Q: The target is the ClpS core domain-containing protein from Coscinodiscophyceae.

Target sequence: MTLSAGPAVLDKPATKKEEKVDKEAKKESAGAKSKGWAVRLYNDPMNKREFVARCLTEVCGLNDGSAYQVMMAAHQFGRSVIGNYHLEMAELYRDQLTEHGLVVDMVPLDDE

Starting antibody Fv: VH: QVQLQQSGAELVKPGASVKLSCKASGYTFTDYDMNWVRQRPEQGLEWIGWITIVLLLIQYNEKFKGKATLTTDTSSSTAYMQLSRLTSEDSAVYFCARGGEMNYLAYWGQGTLVTVSA VL: DIVMTQSPATLSVTPGDRVSLSCRASQSVGNNLHWYQQKSHESPRLLIKYATDLVSGIPSRFSGSGSGSDFTLSINSVEPEDVGVYYCQNTISTPYTFGAGTKLELK

Co-folded model of the target and the binder:
């Protein structure tokens, strides 16, 4: 029995607001501006596709369609983004997916 | 502020090797990929490869396999590229560039000119 | 390898002109298309990421459009400091190929 929790996805700056030249002004109050992180999946021929997609569903809460798309993108293109998350969630997913034998890392989102 | 400081110009003879450096500052070196790009005279930009710092995964452009070797030194926040068995076709400016999450190149070094001359 | 074809090779303009630079990929790259400007004797500068996302600090006269295999960089009112070479780059898969560039020059 496992309770599936959907991933906590950072409010995506899909069109990141242009960062003003004033770098100091972008520093809002403590804790108000958090850096998001992309968790990335790498292609690994040692892992079967169905296993990879299941890990994404079970660990990151992706639905079956999204998990398949992420897995296939890594297969076709060498790596893909699983999702963007706040630091603590990104670390959790990176660690848990690694424990399942997947090759993953995490990278801060630019434009901060 | 993010800065990538590259080593100085190199003048070398055919057949030699050279090791270029790219020292990063202003960000956590291990968080991002480092990319290398070549620009030959009157030609465009050619992507050479990237290296992930923590996983130490490397992807080369097939054209540069056996020519370029990417390494890092995390204690000095420095990326290196060694170019081996140099010929005149290797004369170019070589850039390091920090990649974003899918390797768009937001920060570039100033470039290192390598001249291979008999 | 994905071939990125840029046109025109050279574009001569007058300050104030609206210009459009074309980039076509030999196969779909989705939105994994980025634009760079390189001025004489300088390193390239990222202008637009993911086809349409203007990078912080880049003047708003620059914009990008397109997806899949056809992309456009637009400058709505060219300024003298915009002289340089403009490159598009795919990052959907390695190698991360660049186009040959469009040289923007003033009359």
């Amino acid at each position: 029995m496992t309770l599936s929790a959907g991933p906590a996805v950072l409010d995506k700056p899909a069109t990141k607001k242009e960062e003003k030249v004033d770098k100091e002004a972008k520093k809002e109050s403590a804790g108000a501006k958090s850096k998001g992180w992309a968790v990335r999946l790498y292609n690994d021929p040692m892992n079967k596709r169905e296993f990879v997609a299941r890990c994404l569903t079970e660990v990151c809460g992706l639905n079956d369609g999204s998990a398949y798309q992420v897995m296939m993108a890594a297969h076709q293109f060498g790596r893909s983004v699983i999702g963007n998350y706040h630091l603590e969630m990104a670390e959790l997913y990176r660690d848990q997916l690694t424990e399942h034998g997947l090759v993953v890392d995490m990278v801060p989102l630019d434009d901060e | 502020q993010v800065q990538l400081q590259q080593s100085g110009a190199e003048l070398v003879k055919p057949g030699a090797s050279v090791k270029l450096s790219c020292k990063a500052s202003g960000y956590t070196f291990t968080d991002y990929d480092m990319n290398w790009v070549r620009q030959r005279p009157e030609q465009g930009l050619e992507w050479i490869g990237w290296i992930t710092i923590v996983l130490l995964l490397i992807q080369y452009n097939e054209k540069f396999k056996g020519k370029a070797t990417l390494t890092t030194d995390t204690s000095s926040s420095t990326a290196y590229m060694q170019l081996s068995r140099l010929t005149s076709e290797d004369s170019a400016v070589y850039f390091c560039a920090r990649g974003g999450e899918m390797n768009y190149l937001a920060y570039w070094g100033q470039g290192t000119l390598v001249t291979v001359s008999a | 390898d994905i071939v990125m074809t840029q046109s025109p090779a050279t574009l001569s303009v007058t300050p104030g002109d609206r210009v459009s630079l074309s980039c076509r990929a030999s196969q779909s790259v989705g939105n994994n298309l980025h634009w760079y400007q390189q001025k004489s004797h300088e390193s390239p500068r990222l202008l637009i990421k993911y086809a349409t996302d203007l990078v912080s600090g880049i003047p708003s006269r620059f914009s990008g459009s397109g997806s899949g295999s056809d992309f456009t960089l637009s400058i709505n009112s060219v300024e003298p400091e915009d002289v340089g070479v403009y490159y598009c780059q795919n990052t959907i898969s390695t190698p991360y190929t660049f186009g040959a560039g469009t040289k923007l020059e003033l009359k």

A: The structures and binding effects described here may be plausible, but they are predictions, not measurements.

Q: With H: and L: marking the antibody's heavy and light chains, each numbered sequentially, and target residues left unprefixed, what does H:Asp31→Phe + H:Leu55→Val + H:Leu57→Ile do?

A: Predicted affinity decreases, so the starting design remains the reference. H:Phe31 lies against Trp37 and Pro108, as the aspartate did, and H:Ile57 stays on Tyr42. The shorter H:Val55 keeps Tyr42 but trades Asp105 for Val103. The antibody also shifts, drawing H:Tyr104 away from Asp110. No single swap can be blamed.

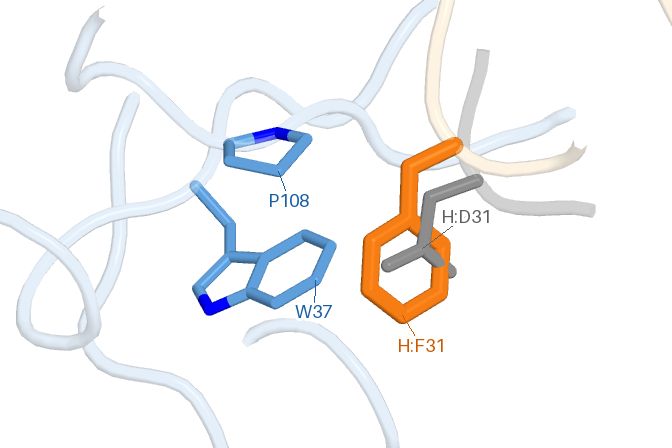
H:Asp31→Phe beside Trp37 and Pro108, with the old side chain gray, the new one orange and target residues blue. Each close-up shows one of several predicted models, with close polar atoms joined by dashes; the text counts only contacts that most of the models share.

Q: What about H:Leu55→Gly + H:Leu57→Ile?

A: This is expected to be a weaker binder. Glycine has no side chain to replace the leucine's contact with Tyr42 and Asp105. H:Ile57 still meets Tyr42, and H:Trp50 joins it as the binder resettles. The lost packing is a likely cost, although the isoleucine may contribute.

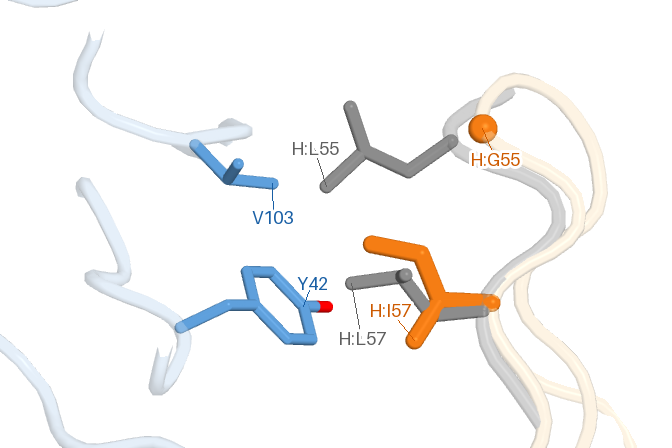
H:Leu55→Gly + H:Leu57→Ile near Tyr42 and Val103, with the old binder laid onto the new pose.

Q: How does H:Tyr32→Arg fare?

A: It is computed to be favorable and becomes the reference. In CDR-H1, the tyrosine rested on Val107 and Pro108. Arginine still touches Pro108, hydrogen-bonds to the backbone of Pro108 and Asp110, and forms a salt bridge with Asp111. H:Arg98 moves from Asp110 to Asp111, while H:Tyr104 lets go of Asp110. A long, positive hydrogen-bond donor seems well suited to the target's acidic tail.

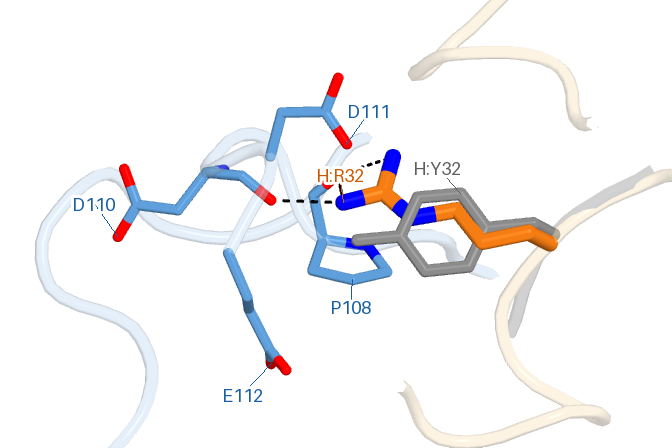
H:Tyr32→Arg with Pro108, Asp110, Asp111 and Glu112, the old binder laid onto the new pose.

Q: And its neighbor, with H:Asp33→Tyr?

A: Predicted affinity decreases sharply. The aspartate formed salt bridges with Arg40 and Arg79, despite lying near the like-charged Asp105. The tyrosine variant cannot be placed on the target with confidence, so its contacts are unknown. Presumably those arginines need a negative partner.

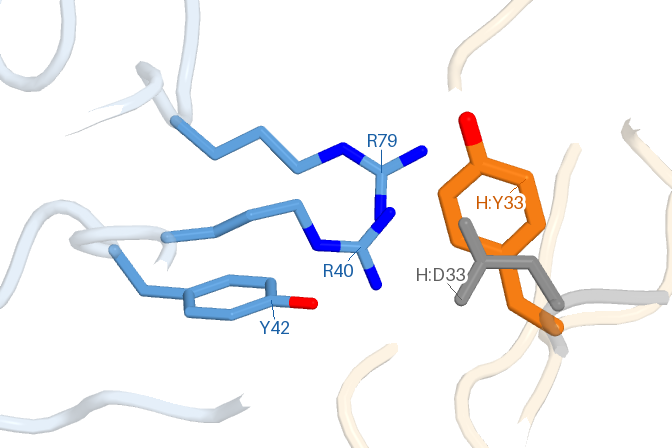
H:Asp33→Tyr laid onto the earlier design's pose, with Arg40, Tyr42 and Arg79.

Q: What comes of H:Val54→Tyr + H:Tyr107→Arg + L:Ser93→Ile?

A: The combination is expected to enhance affinity, and all three swaps enter the reference. In CDR-H2, H:Val54 touched Val21, whereas the larger tyrosine lies against Arg94 and Asp105. H:Arg107 hydrogen-bonds to the backbone of Asp111, which the old tyrosine only grazed. L:Ile93 merely brushes Gln76 and Phe77, where serine sat against Phe77. Asp111 also gains H:Tyr104 and L:Lys49 as partners, but loses H:Arg98 and comes near the negative H:Glu101. This trial cannot apportion the credit.

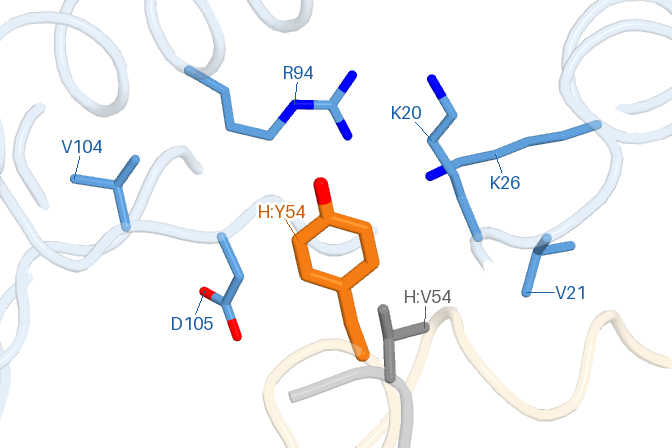
H:Val54→Tyr with target residues including Val21, Arg94 and Asp105.

Q: Next is H:Asp31→Tyr + H:Tyr104→Pro.

A: That pair is computed to be unfavorable. H:Tyr31 meets the same Trp37 and Pro108 as aspartate. In CDR-H3, proline gives up the tyrosine's hydrogen bond and packing with Asp111 and finds no lasting partner. L:Lys49 gains a salt bridge to Glu112, but H:Trp50 leaves Tyr42 and H:Met102 leaves Arg40. Either swap could be responsible.

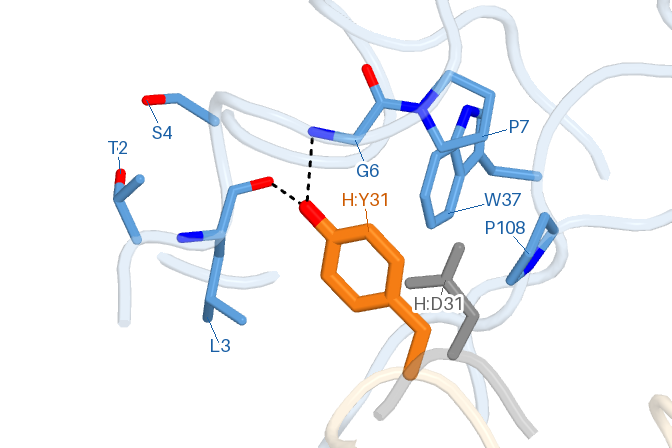
H:Asp31→Tyr with target residues including Trp37 and Pro108.

Q: What happens with H:Arg32→Val + L:Ile93→Trp?

A: Predicted affinity decreases. Valine keeps contact with Pro108, but its side chain can supply neither the arginine's hydrogen bonds nor its salt bridge. H:Tyr104 and L:Lys49 lose their bonds to Asp111 too. L:Trp93 settles against Ala5 and Phe77, so the looser hold on the tail looks the likelier cause.

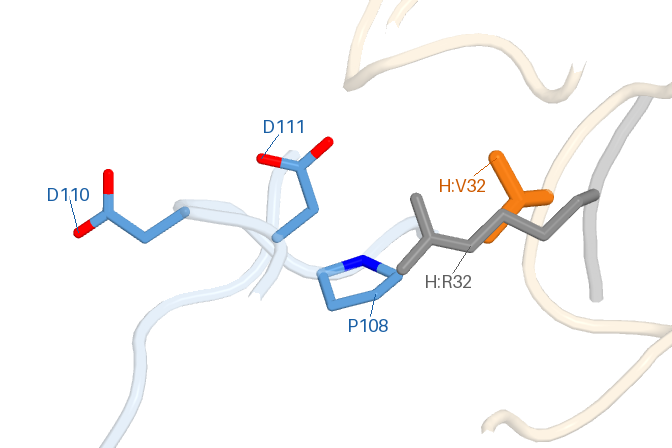
H:Arg32→Val beside Pro108, Asp110 and Asp111.

Q: And H:Asn103→Gln?

A: It is expected to reduce affinity. The CDR-H3 asparagine hydrogen-bonded to Arg79, while glutamine, one carbon longer, hardly touches it. H:Trp50 also slips off Tyr42, and H:Leu55 off Val103. The amide is the same, so its placement probably matters.

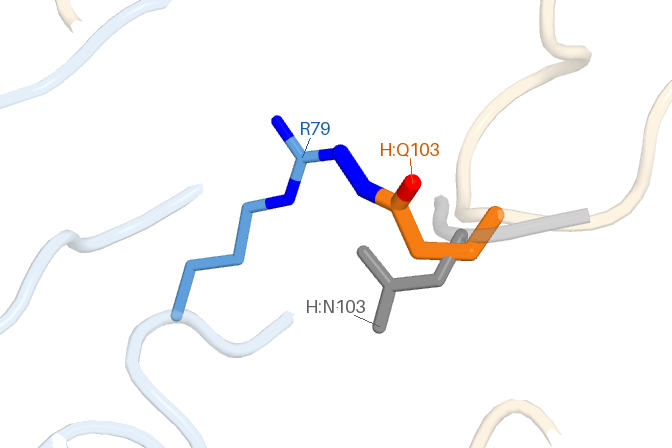
H:Asn103→Gln beside Arg79.

Q: How about H:Asp31→Tyr + H:Glu101→Val + L:Thr52→Ser?

A: Predicted affinity is about unchanged, and the reference stays. H:Val101 keeps the backbone hydrogen bond to Arg40 and the contact with Leu109, adds Val107, and removes a negative charge near Asp111. H:Tyr31 retains Trp37 and Pro108, and neither residue at L:52 engages the target. Meanwhile H:Tyr104 and L:Lys49 switch from Asp111 to Glu112, and H:Arg107 loses its hydrogen bond. Gains and losses may cancel.

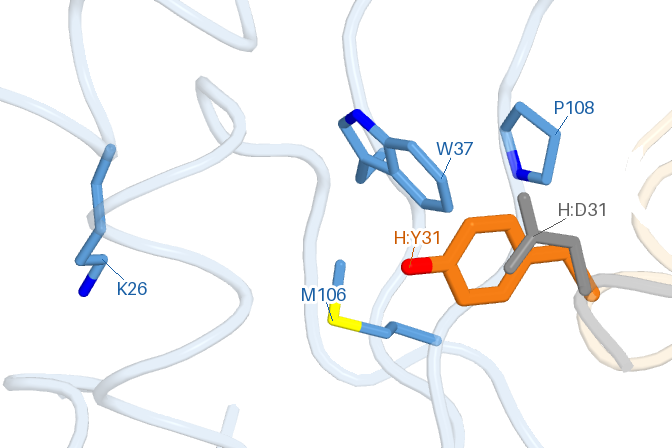
H:Asp31→Tyr with Lys26, Trp37, Met106 and Pro108.

Q: What does H:Tyr54→Gln + H:Glu101→Lys give?

A: A design expected to be a weaker binder. H:Gln54 stays on Asp105 and hydrogen-bonds to the Met106 backbone, but loses Arg94. H:Lys101 retains Arg40 and Leu109, adds Ala38 and Val81, and hydrogen-bonds to Asn84. H:Leu55 leaves Val103, and H:Tyr104 loses its bond to Asp111. Removing the aromatic ring may be costly, but the contacts do not settle it.

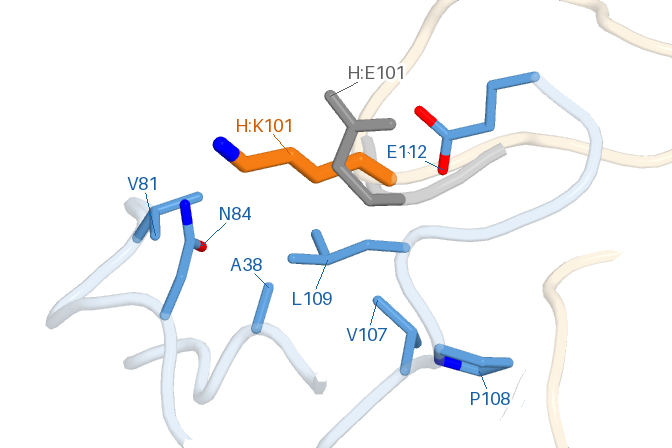
H:Glu101→Lys with target residues including Ala38, Val81, Asn84 and Leu109.

Q: What if one swap is undone, with H:Arg107→Tyr?

A: The reversal is computed to be roughly neutral, so arginine stays. Tyrosine makes the same hydrogen bond to the Asp111 backbone, and H:Arg98 replaces L:Lys49 in pairing with Asp111. This suggests the earlier three-swap gain did not depend on H:Arg107.

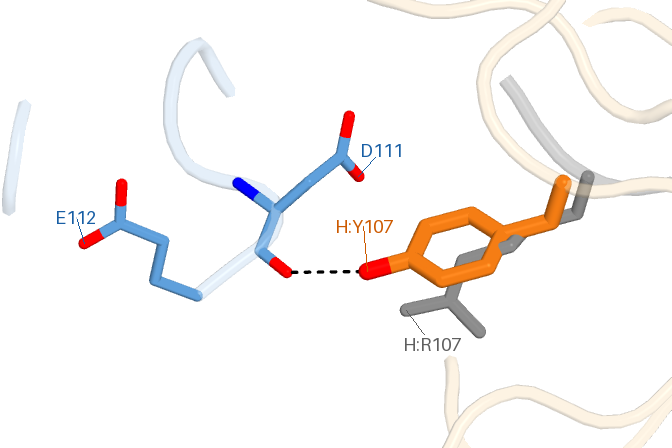
H:Arg107→Tyr near Asp111 and Glu112.

Q: And H:Glu101→Val + H:Tyr104→Pro?

A: Predicted affinity increases, making this the reference. H:Val101 sheds the like charge near Asp111 and exchanges Leu109 for Ala38, Val107 and Glu112. Its backbone now hydrogen-bonds to Glu112 as well as Arg40. H:Pro104 rests against Glu112 where tyrosine held Asp111. In the rearranged complex, H:Arg32, H:Arg98 and H:Arg107 all gain bonds to Asp111.

Each swap appeared earlier without a gain, both times alongside H:Tyr31. They may cooperate in seating the tail, or that tyrosine may have masked a benefit.

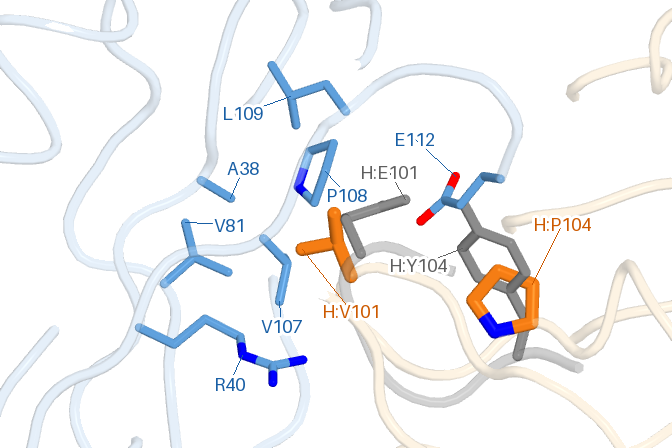
H:Glu101→Val + H:Tyr104→Pro with target residues including Ala38, Arg40, Val107 and Glu112, the old binder laid onto the new pose.

Q: What follows from H:Pro104→Lys?

A: It is expected to reduce affinity greatly. Lysine gives up the proline's contact with Glu112 and only skims Asp110. H:Arg32 and H:Arg98 lose hydrogen bonds to the Asp111 backbone, and H:Val101 loses its bond to Glu112. New bonds from H:Gly100 to Arg40 and H:Asn103 to Arg79 do not compensate. Proline may hold this version of the loop in shape, which a nearby positive charge cannot make up for.

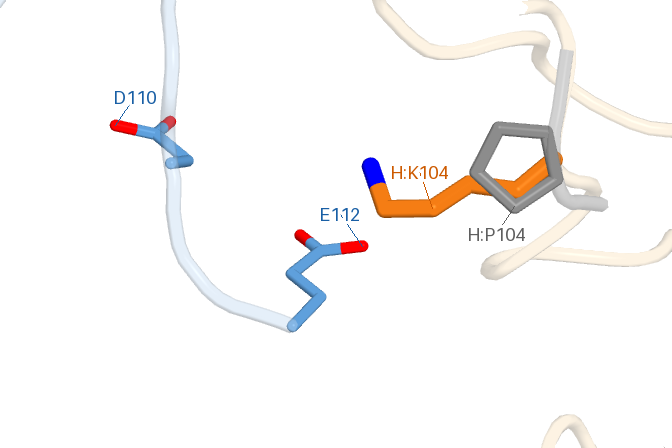
H:Pro104→Lys near Asp110 and Glu112.

Q: Then H:Gly26→Met + H:Arg32→Thr?

A: This is computed to be strongly unfavorable. H:26 makes no consistent contact either way. H:Arg32 touched Pro108, bonded to the backbone of Asp110 and Asp111, and paired with the charge of Asp110, whereas threonine just grazes Val107. H:Arg98 and H:Val101 also lose hydrogen bonds to the tail. This again points to the arginine, though replacing glycine could disturb the loop.

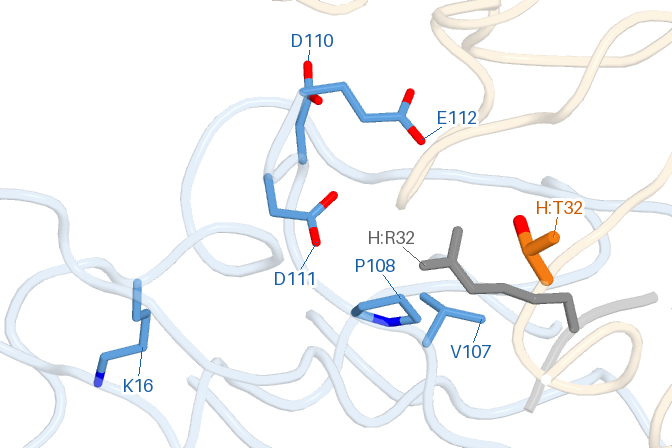
H:Arg32→Thr with target residues including Val107, Pro108, Asp110 and Asp111.

Q: How does H:Gln59→Trp compare?

A: It is expected to bind about as well, and is not kept. Tryptophan reaches Tyr42 from a CDR-H2 position that had no regular contact. Arg79 picks up H:Met102, L:Thr91 and L:Tyr96 but loses its salt bridge with H:Asp33, and H:Arg32 loses its bond to the Asp111 backbone. The added bulk seems to trade contacts for no net benefit.

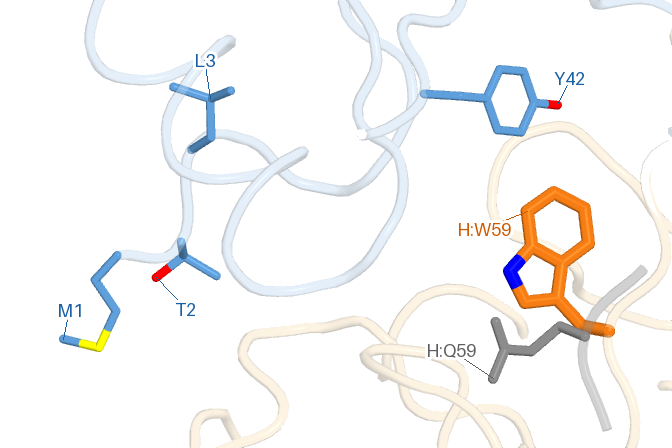
H:Gln59→Trp with Met1, Thr2, Leu3 and Tyr42.

Q: What about H:Asp33→Asn + H:Pro104→Thr?

A: Predicted affinity decreases steeply, and no reliable binding arrangement emerges. Asparagine resembles aspartate in shape but lacks the charge that paired with Arg40 and Arg79, while threonine removes the proline that lay against Glu112. Earlier single swaps at each position were very unfavorable in the predictions, so both may contribute.

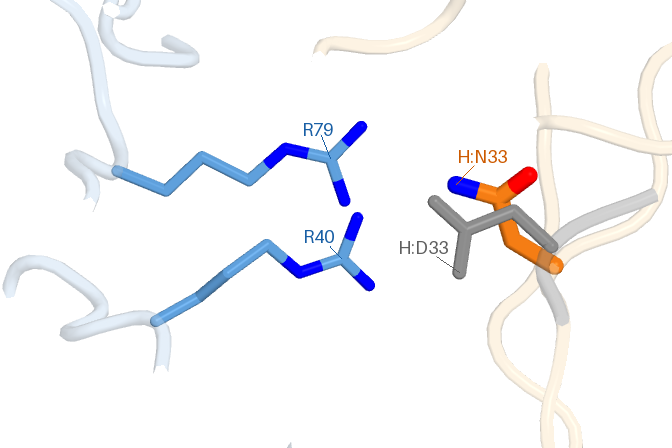
H:Asp33→Asn laid onto the earlier design's pose, with Arg40 and Arg79.

Q: And L:Ile93→Leu?

A: Predicted affinity hardly changes, so isoleucine stays. Both residues sit against Phe77, although the binder moves. This CDR-L3 position appears to accept either hydrophobic shape.

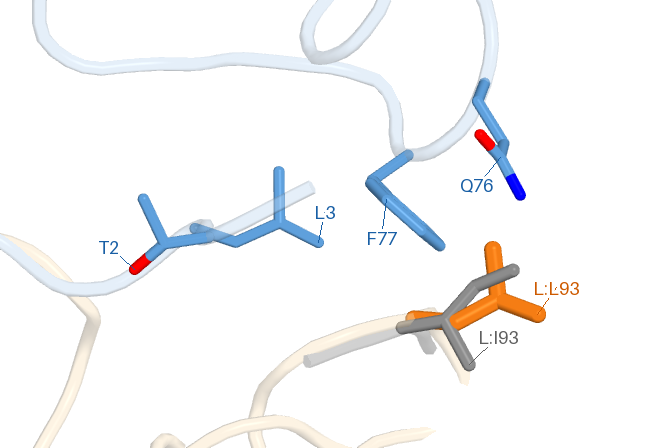
L:Ile93→Leu with Thr2, Leu3, Gln76 and Phe77.

Q: Which design is best overall?

A: The one carrying H:Tyr32→Arg + H:Val54→Tyr + H:Glu101→Val + H:Tyr104→Pro + H:Tyr107→Arg + L:Ser93→Ile. It is expected to be a far stronger binder than the start, with a confidently predicted interface.

Its sequence: VH: QVQLQQSGAELVKPGASVKLSCKASGYTFTDRDMNWVRQRPEQGLEWIGWITIYLLLIQYNEKFKGKATLTTDTSSSTAYMQLSRLTSEDSAVYFCARGGVMNPLARWGQGTLVTVSA VL: DIVMTQSPATLSVTPGDRVSLSCRASQSVGNNLHWYQQKSHESPRLLIKYATDLVSGIPSRFSGSGSGSDFTLSINSVEPEDVGVYYCQNTIITPYTFGAGTKLELK

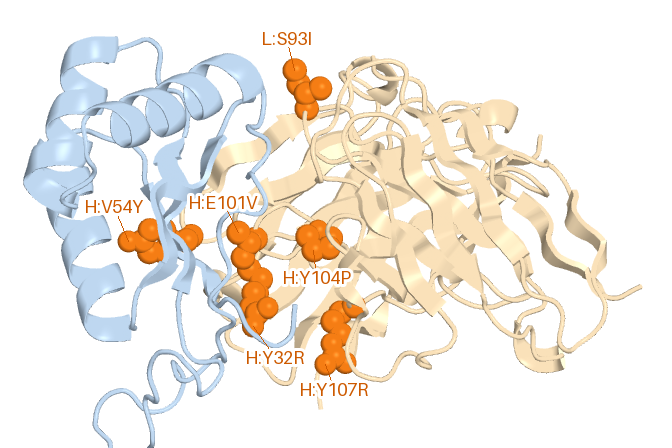
The final complex, with the target pale blue, the binder pale orange and side chains that differ from the start as orange spheres.

Q: What does this target want from a binder?

A: The predictions favor well-placed complementary charges. The acidic tail, Asp110 to Glu112, takes a long, positive donor at H:32, supported by H:Arg98, H:Arg107 and L:Lys49, although tyrosine served equally at H:107 when tried. Arg40 and Arg79 favor a small, negative side chain at H:33.

In CDR-H3, compact hydrophobic H:Val101 and rigid H:Pro104 are favored as a pair. Hydrophobic contacts complete the interface: H:Leu55 and H:Leu57 at Tyr42, L:Ile92 and L:Ile93 at Phe77, and H:Tyr54 against Arg94 and Asp105.

The predictions argue against removing the charge at H:32 or H:33, lengthening H:Asn103, or replacing H:Pro104 with lysine. Designs that shortened H:Leu55 also fared worse, though always with other swaps, and none with an aromatic ring at H:31 or H:59 improved on its reference.